# Minibinder design against a Lentibacillus LexA-type DNA-binding domain

The target was a LexA repressor DNA-binding domain-containing protein from Lentibacillus, possibly just one domain of the full protein. Its site was mostly helical, with charged side chains set beside a few nonpolar ones.

Target sequence: MQLSDFERKLVTILKHNNKKGKVPSIRELEVRSGHSSDEIQKSVNDLINRNWIEENNGEWIVKNKLF

Starting binder, 94 residues: NSKEDLELRRIEVEFQRDYAEELAEIVENGSSDMSRSQILDELRFLRRDVRATIRALRTFLRENDDVDADEVYKLIDILESIIELIERLIRRLQ

The binder's first helix lay against target K9, T12, H16, R27, E28, V31 and R32, and its second faced target D5, R8 and K9. Both also reached F67 at the target's C-terminus.

All structures and outcomes here came from computational prediction, with nothing measured. Each candidate was built from, and compared with, the reference: the best design up to that point. Mutations always refer to the binder.

## 1. R9->H/E12->D

The modelled interface improved with R9->H/E12->D, and this candidate became the reference. Both positions lay in the first helix. H9 rested on target V31 as arginine had, and D12 kept the salt bridges to target K9 and R32. Binder D5 gained contact with V31, and binder R48 with target D5. Shorter side chains may have allowed a closer fit, but neither mutation could be credited separately.

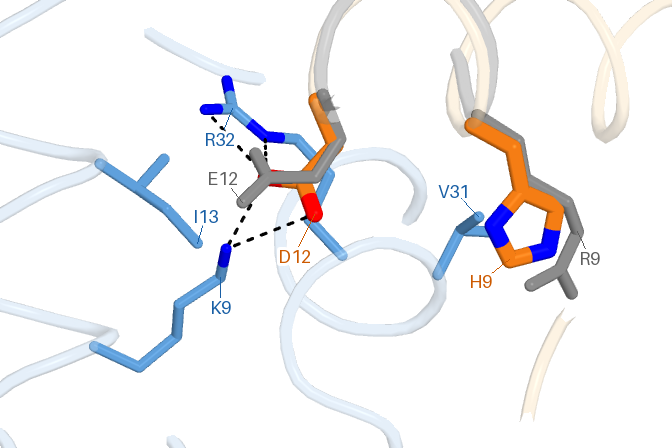
R9->H/E12->D near target K9, V31 and R32, with old side chains gray, new ones orange and target residues blue. Only one of the repeated predictions is pictured each time, with dashes for its possible hydrogen bonds; the discussion ignores those that don't recur across predictions.

## 2. I11->E

With I11->E, the modelled interface deteriorated. The first-helix isoleucine had only grazed target E28 and R32. Glutamate put a negative charge close to E28, and the resulting repulsion may have been the cost in this model.

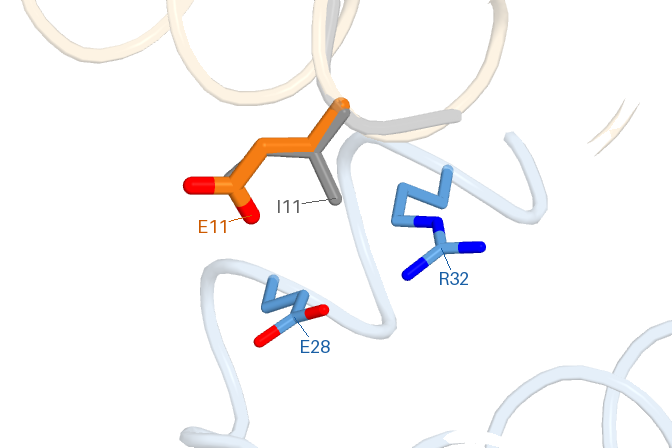
I11->E beside target E28 and R32.

## 3. D12->L

D12->L made the modelled interface deteriorate sharply. The aspartate had paired with both target K9 and R32, which a nonpolar leucine cannot do. No reliable binding arrangement was predicted, suggesting that this basic pair needed an acidic partner.

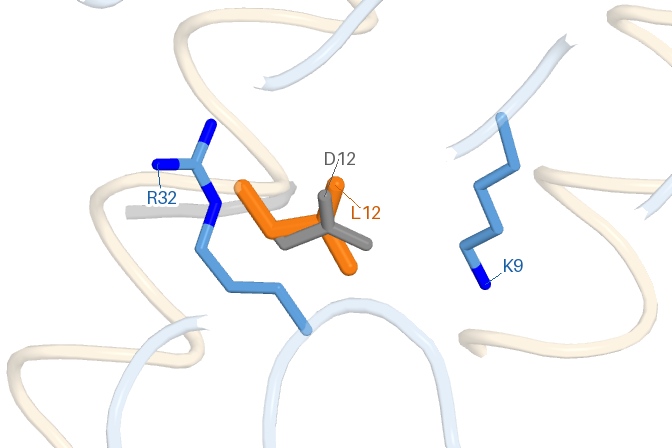
D12->L with target K9 and R32.

## 4. L8->D/Y19->L

L8->D/Y19->L left the modelled interface essentially unchanged, so the reference stayed. In the first helix, D8 kept leucine's contacts with target E28 and V31, but lost R27 and brought like charge near E28. L19 still met target F67 and added T12, while binder F15 reached target I13 and binder L23 reached F67. These gains may have offset the less suitable aspartate.

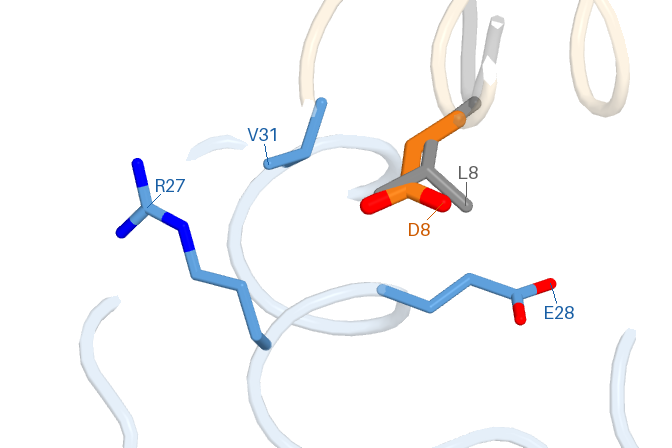
L8->D beside target R27, E28 and V31.

## 5. E42->R/F45->S

A large deterioration of the modelled interface followed E42->R/F45->S. In the second helix, E42 had formed a salt bridge with target R8, and F45 had lain across target D5, R8 and K9. The candidate reversed that charge and removed the ring together. Its placement was too uncertain to trace new contacts or divide the blame.

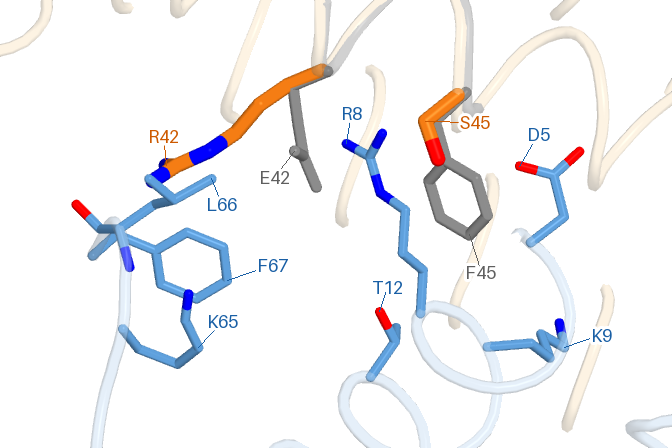
E42->R/F45->S laid onto the earlier design's pose, near target D5, R8, K9 and F67.

## 6. Q38->I/F45->H

Under Q38->I/F45->H, the modelled interface deteriorated. Q38, in the second helix, had lacked a stable partner, whereas isoleucine reached target F67. H45 hydrogen-bonded to target D5 and still touched R8, but no longer K9. The smaller, more polar ring probably covered this patch less well, although its effect was not isolated.

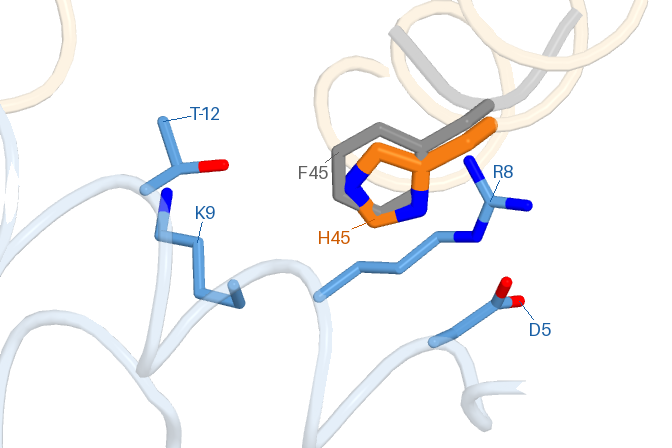
F45->H with target D5, R8, K9 and T12.

## 7. F45->W

F45->W made no appreciable difference to the modelled interface and was not carried forward. Tryptophan covered target D5, R8 and K9 just as phenylalanine had. Either broad ring can lie against the hydrocarbon portions of charged side chains, and the extra bulk brought no evident benefit.

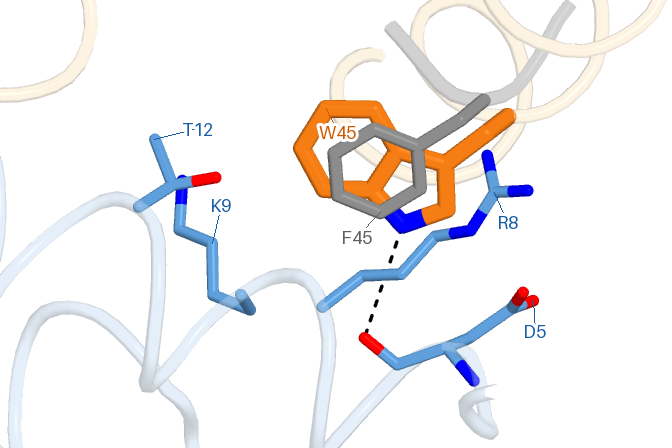
F45->W with target D5, R8, K9 and T12.

## 8. D5->W/D12->Q

The modelled interface deteriorated severely with D5->W/D12->Q. W5 still touched target V31 but gave up the salt bridge to R27, which binder E4 took over. Q12 offered one hydrogen bond to target R32 in place of salt bridges to K9 and R32. Binder D41 also lost its pairing with target R8. Removing two acids from a face opposite basic residues was the likely cause, with each one's share unknown.

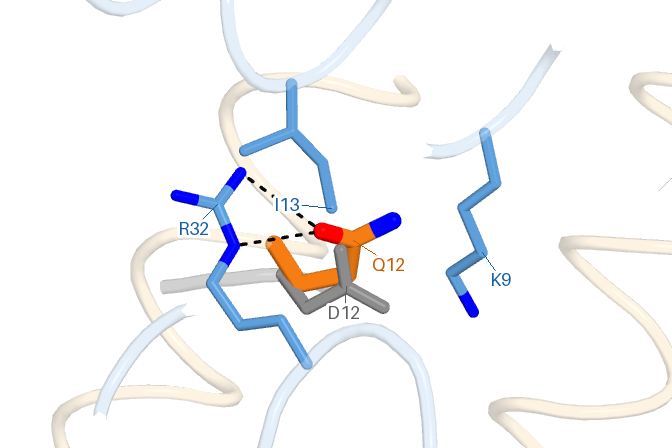
D12->Q near target K9, I13 and R32.

## 9. E42->G/F45->L

E42->G/F45->L brought a steep deterioration in the modelled interface, and the binder could not be placed with confidence. Glycine removed the side chain that had paired with target R8, while leucine replaced the flat ring over target D5, R8 and K9 with a smaller, branched group. This candidate alone could not separate the two effects.

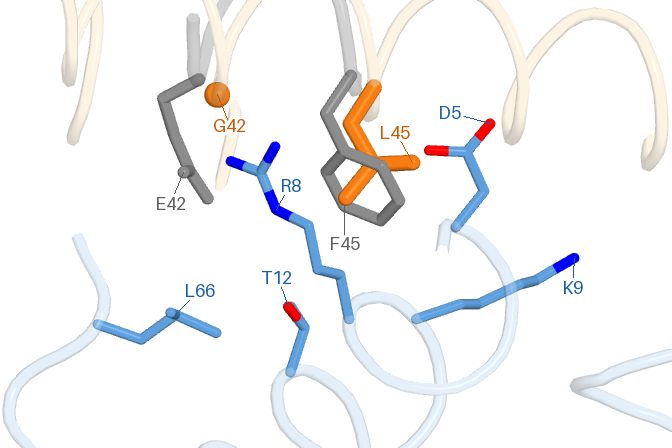
E42->G/F45->L near target D5, R8, K9 and L66.

## 10. F45->Q

With F45->Q alone, the modelled interface deteriorated greatly. No dependable pose emerged, even though E42 was intact. Glutamine can make hydrogen bonds, but the patch of target D5, R8 and K9 apparently needed the broad surface that phenylalanine and tryptophan supplied.

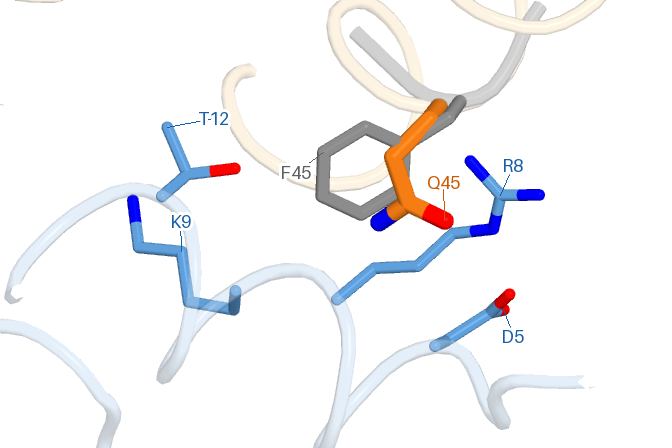
F45->Q with target D5, R8, K9 and T12.

## 11. D5->I

D5->I caused the modelled interface to deteriorate. The first-helix aspartate had paired with target R27 and rested on V31, whereas isoleucine only brushed them. Across the site, the links from binder D41 to target R8 and from binder R48 to target D5 also disappeared. Position 5 seemed better served by a negative charge than by nonpolar bulk.

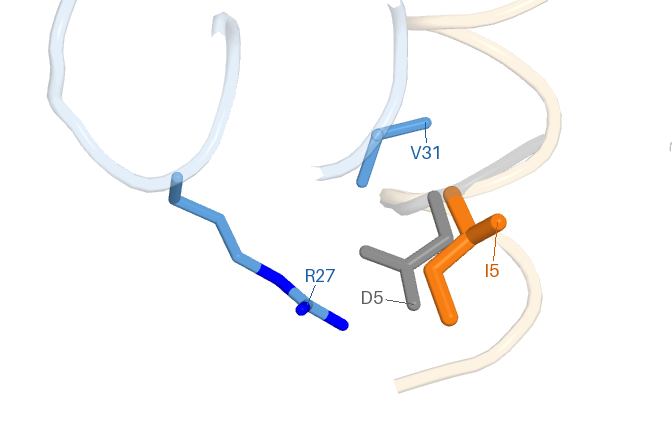
D5->I beside target R27 and V31.

## 12. F15->M

F15->M improved the modelled interface, making this candidate the new reference. Methionine kept the contacts with target T12 and H16 and added I13. Further along the first helix, binder D18 gained a hydrogen bond to H16, and binder E22 a salt bridge to target K19. The flexible side chain may have let this stretch settle more closely, outweighing lost contacts at binder D5, D41 and R48.

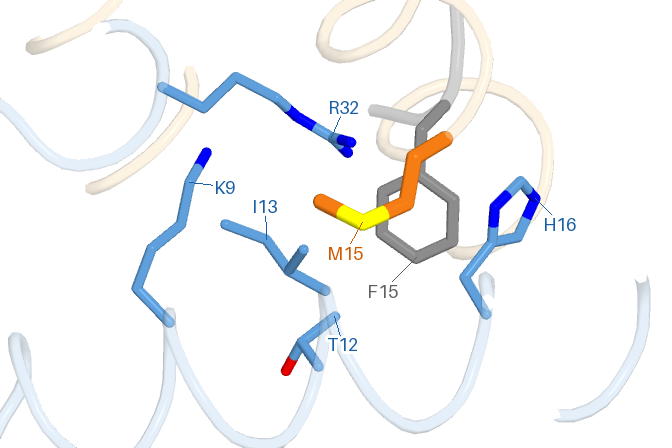
F15->M among target K9, T12, I13, H16 and R32.

## 13. D12->E/M15->Q

The modelled interface deteriorated after D12->E/M15->Q. E12 preserved both salt bridges, to target K9 and R32. Q15 still touched target H16 and hydrogen-bonded to R32, but left T12 and I13, and the new polar links of binder D18 and E22 vanished. The contacts pointed to lost nonpolar packing at position 15, though the longer acid could also have contributed.

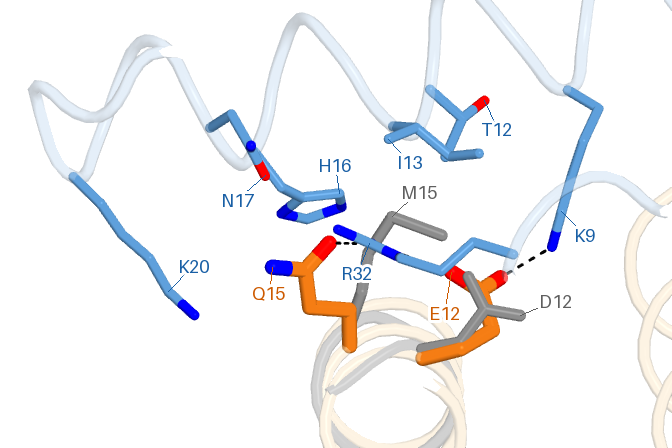
D12->E/M15->Q near target K9, T12, I13, H16 and R32.

## 14. F45->L

On its own, F45->L led to a large deterioration of the modelled interface. Leucine touched only target R8, leaving D5 and K9, and binder D49 switched its salt bridge from target K9 to R8. Being nonpolar was evidently not enough, and the ring's size and flatness probably mattered.

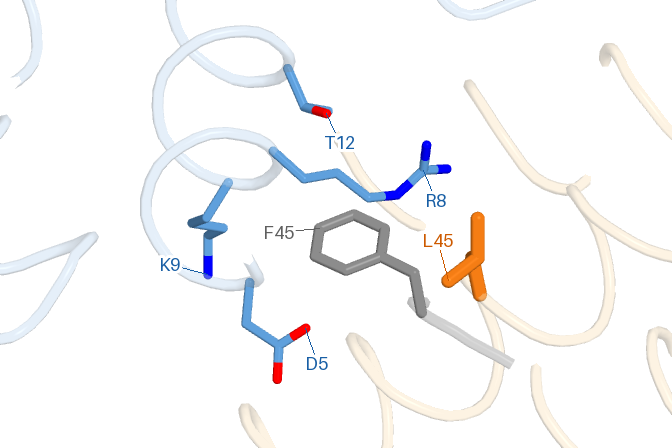
F45->L with target D5, R8, K9 and T12.

## 15. I11->E

Applied to the M15 reference, I11->E left the modelled interface about the same and was not kept. Like isoleucine, the glutamate made only glancing contact with target E28 and R32. The close approach of like charges seen in candidate 2 was absent, which may explain the different result.

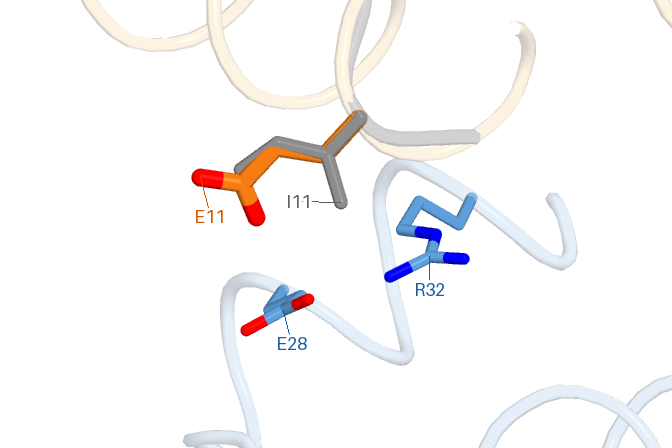
I11->E next to target E28 and R32.

## 16. D12->V

D12->V resulted in a deterioration of the modelled interface. Valine still lay against target R32, as binder L8 now did too, but the salt bridges to K9 and R32 were gone, along with the hydrogen bond from binder D18 to target H16. Packing again seemed a poor substitute for charge, although the contacts did not explain why valine cost less than leucine had.

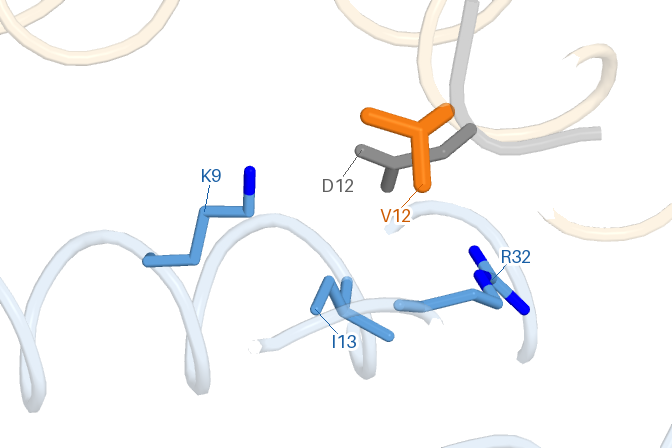
D12->V near target K9, I13 and R32.

## 17. R48->Y

The modelled interface held steady with R48->Y, and the reference was retained. The second-helix arginine had paired with target D5 while sitting near the like charge of R8. Tyrosine simply rested on D5, so an attraction and a repulsion were removed together and may have cancelled. Binder D18 also gained a salt bridge to target K20.

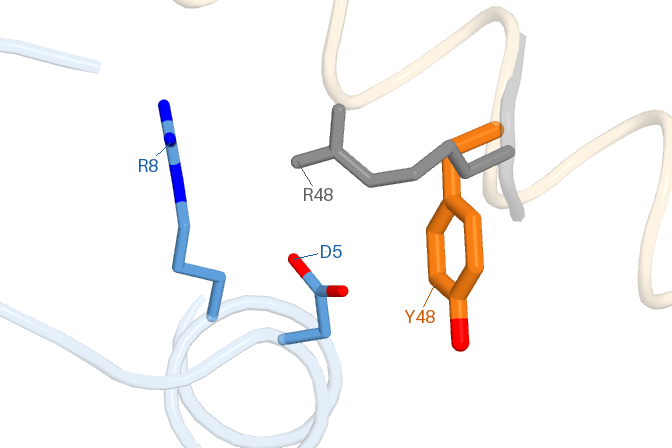
R48->Y beside target D5 and R8.

## 18. E42->G

E42->G had little effect on the modelled interface and was not adopted. Glycine scarcely reached target R8, so that salt bridge appeared dispensable in this reference. Together with candidate 14, this suggested that the leucine at position 45 had driven the loss in candidate 9.

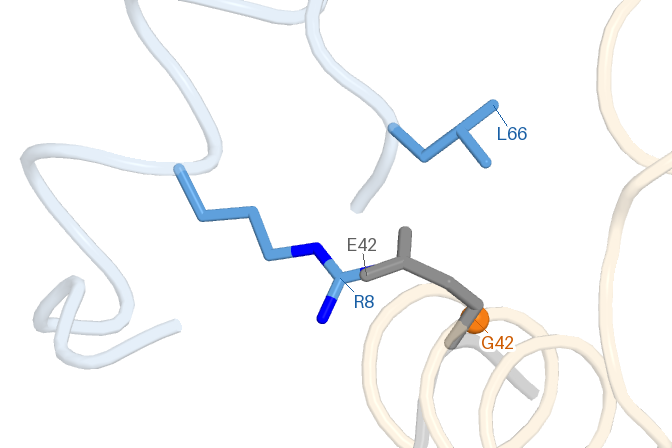
E42->G near target R8 and L66.

## What the target wanted from a binder

The best design was candidate 12, carrying R9->H/E12->D/F15->M. Its interface was confidently predicted and improved on that of the starting binder.

Final sequence: NSKEDLELHRIDVEMQRDYAEELAEIVENGSSDMSRSQILDELRFLRRDVRATIRALRTFLRENDDVDADEVYKLIDILESIIELIERLIRRLQ

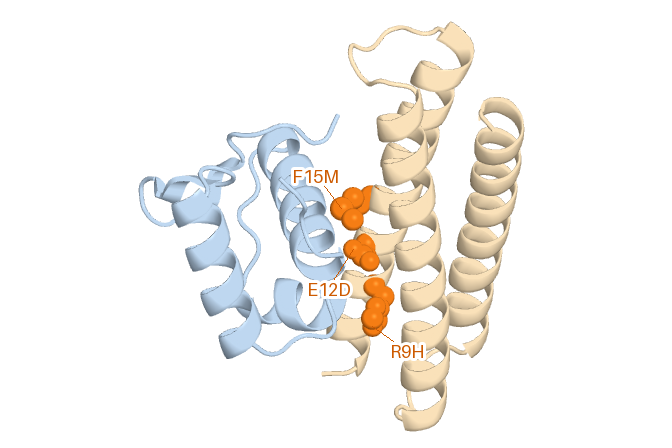
The final complex, with the target pale blue, the binder pale orange and the side chains at R9->H/E12->D/F15->M as orange spheres.

The predictions favored two anchors above all: an acid at binder position 12, between target K9 and R32, and a large aromatic ring at position 45, across target D5, R8 and K9. They also favored aspartate at binder position 5, facing target R27, and methionine at 15 against target T12, I13 and H16, with binder D18 and E22 adding polar links to H16 and K19.

Binder positions 42 and 48 each tolerated the one substitution tried alone, while an acid at 11, near target E28, was neutral at best. The changes to avoid for predicted binding were uncharged residues at 5 or 12, and smaller or polar replacements for the ring at 45. Glutamine at 15 also looked unfavorable, though it was only tried alongside another mutation.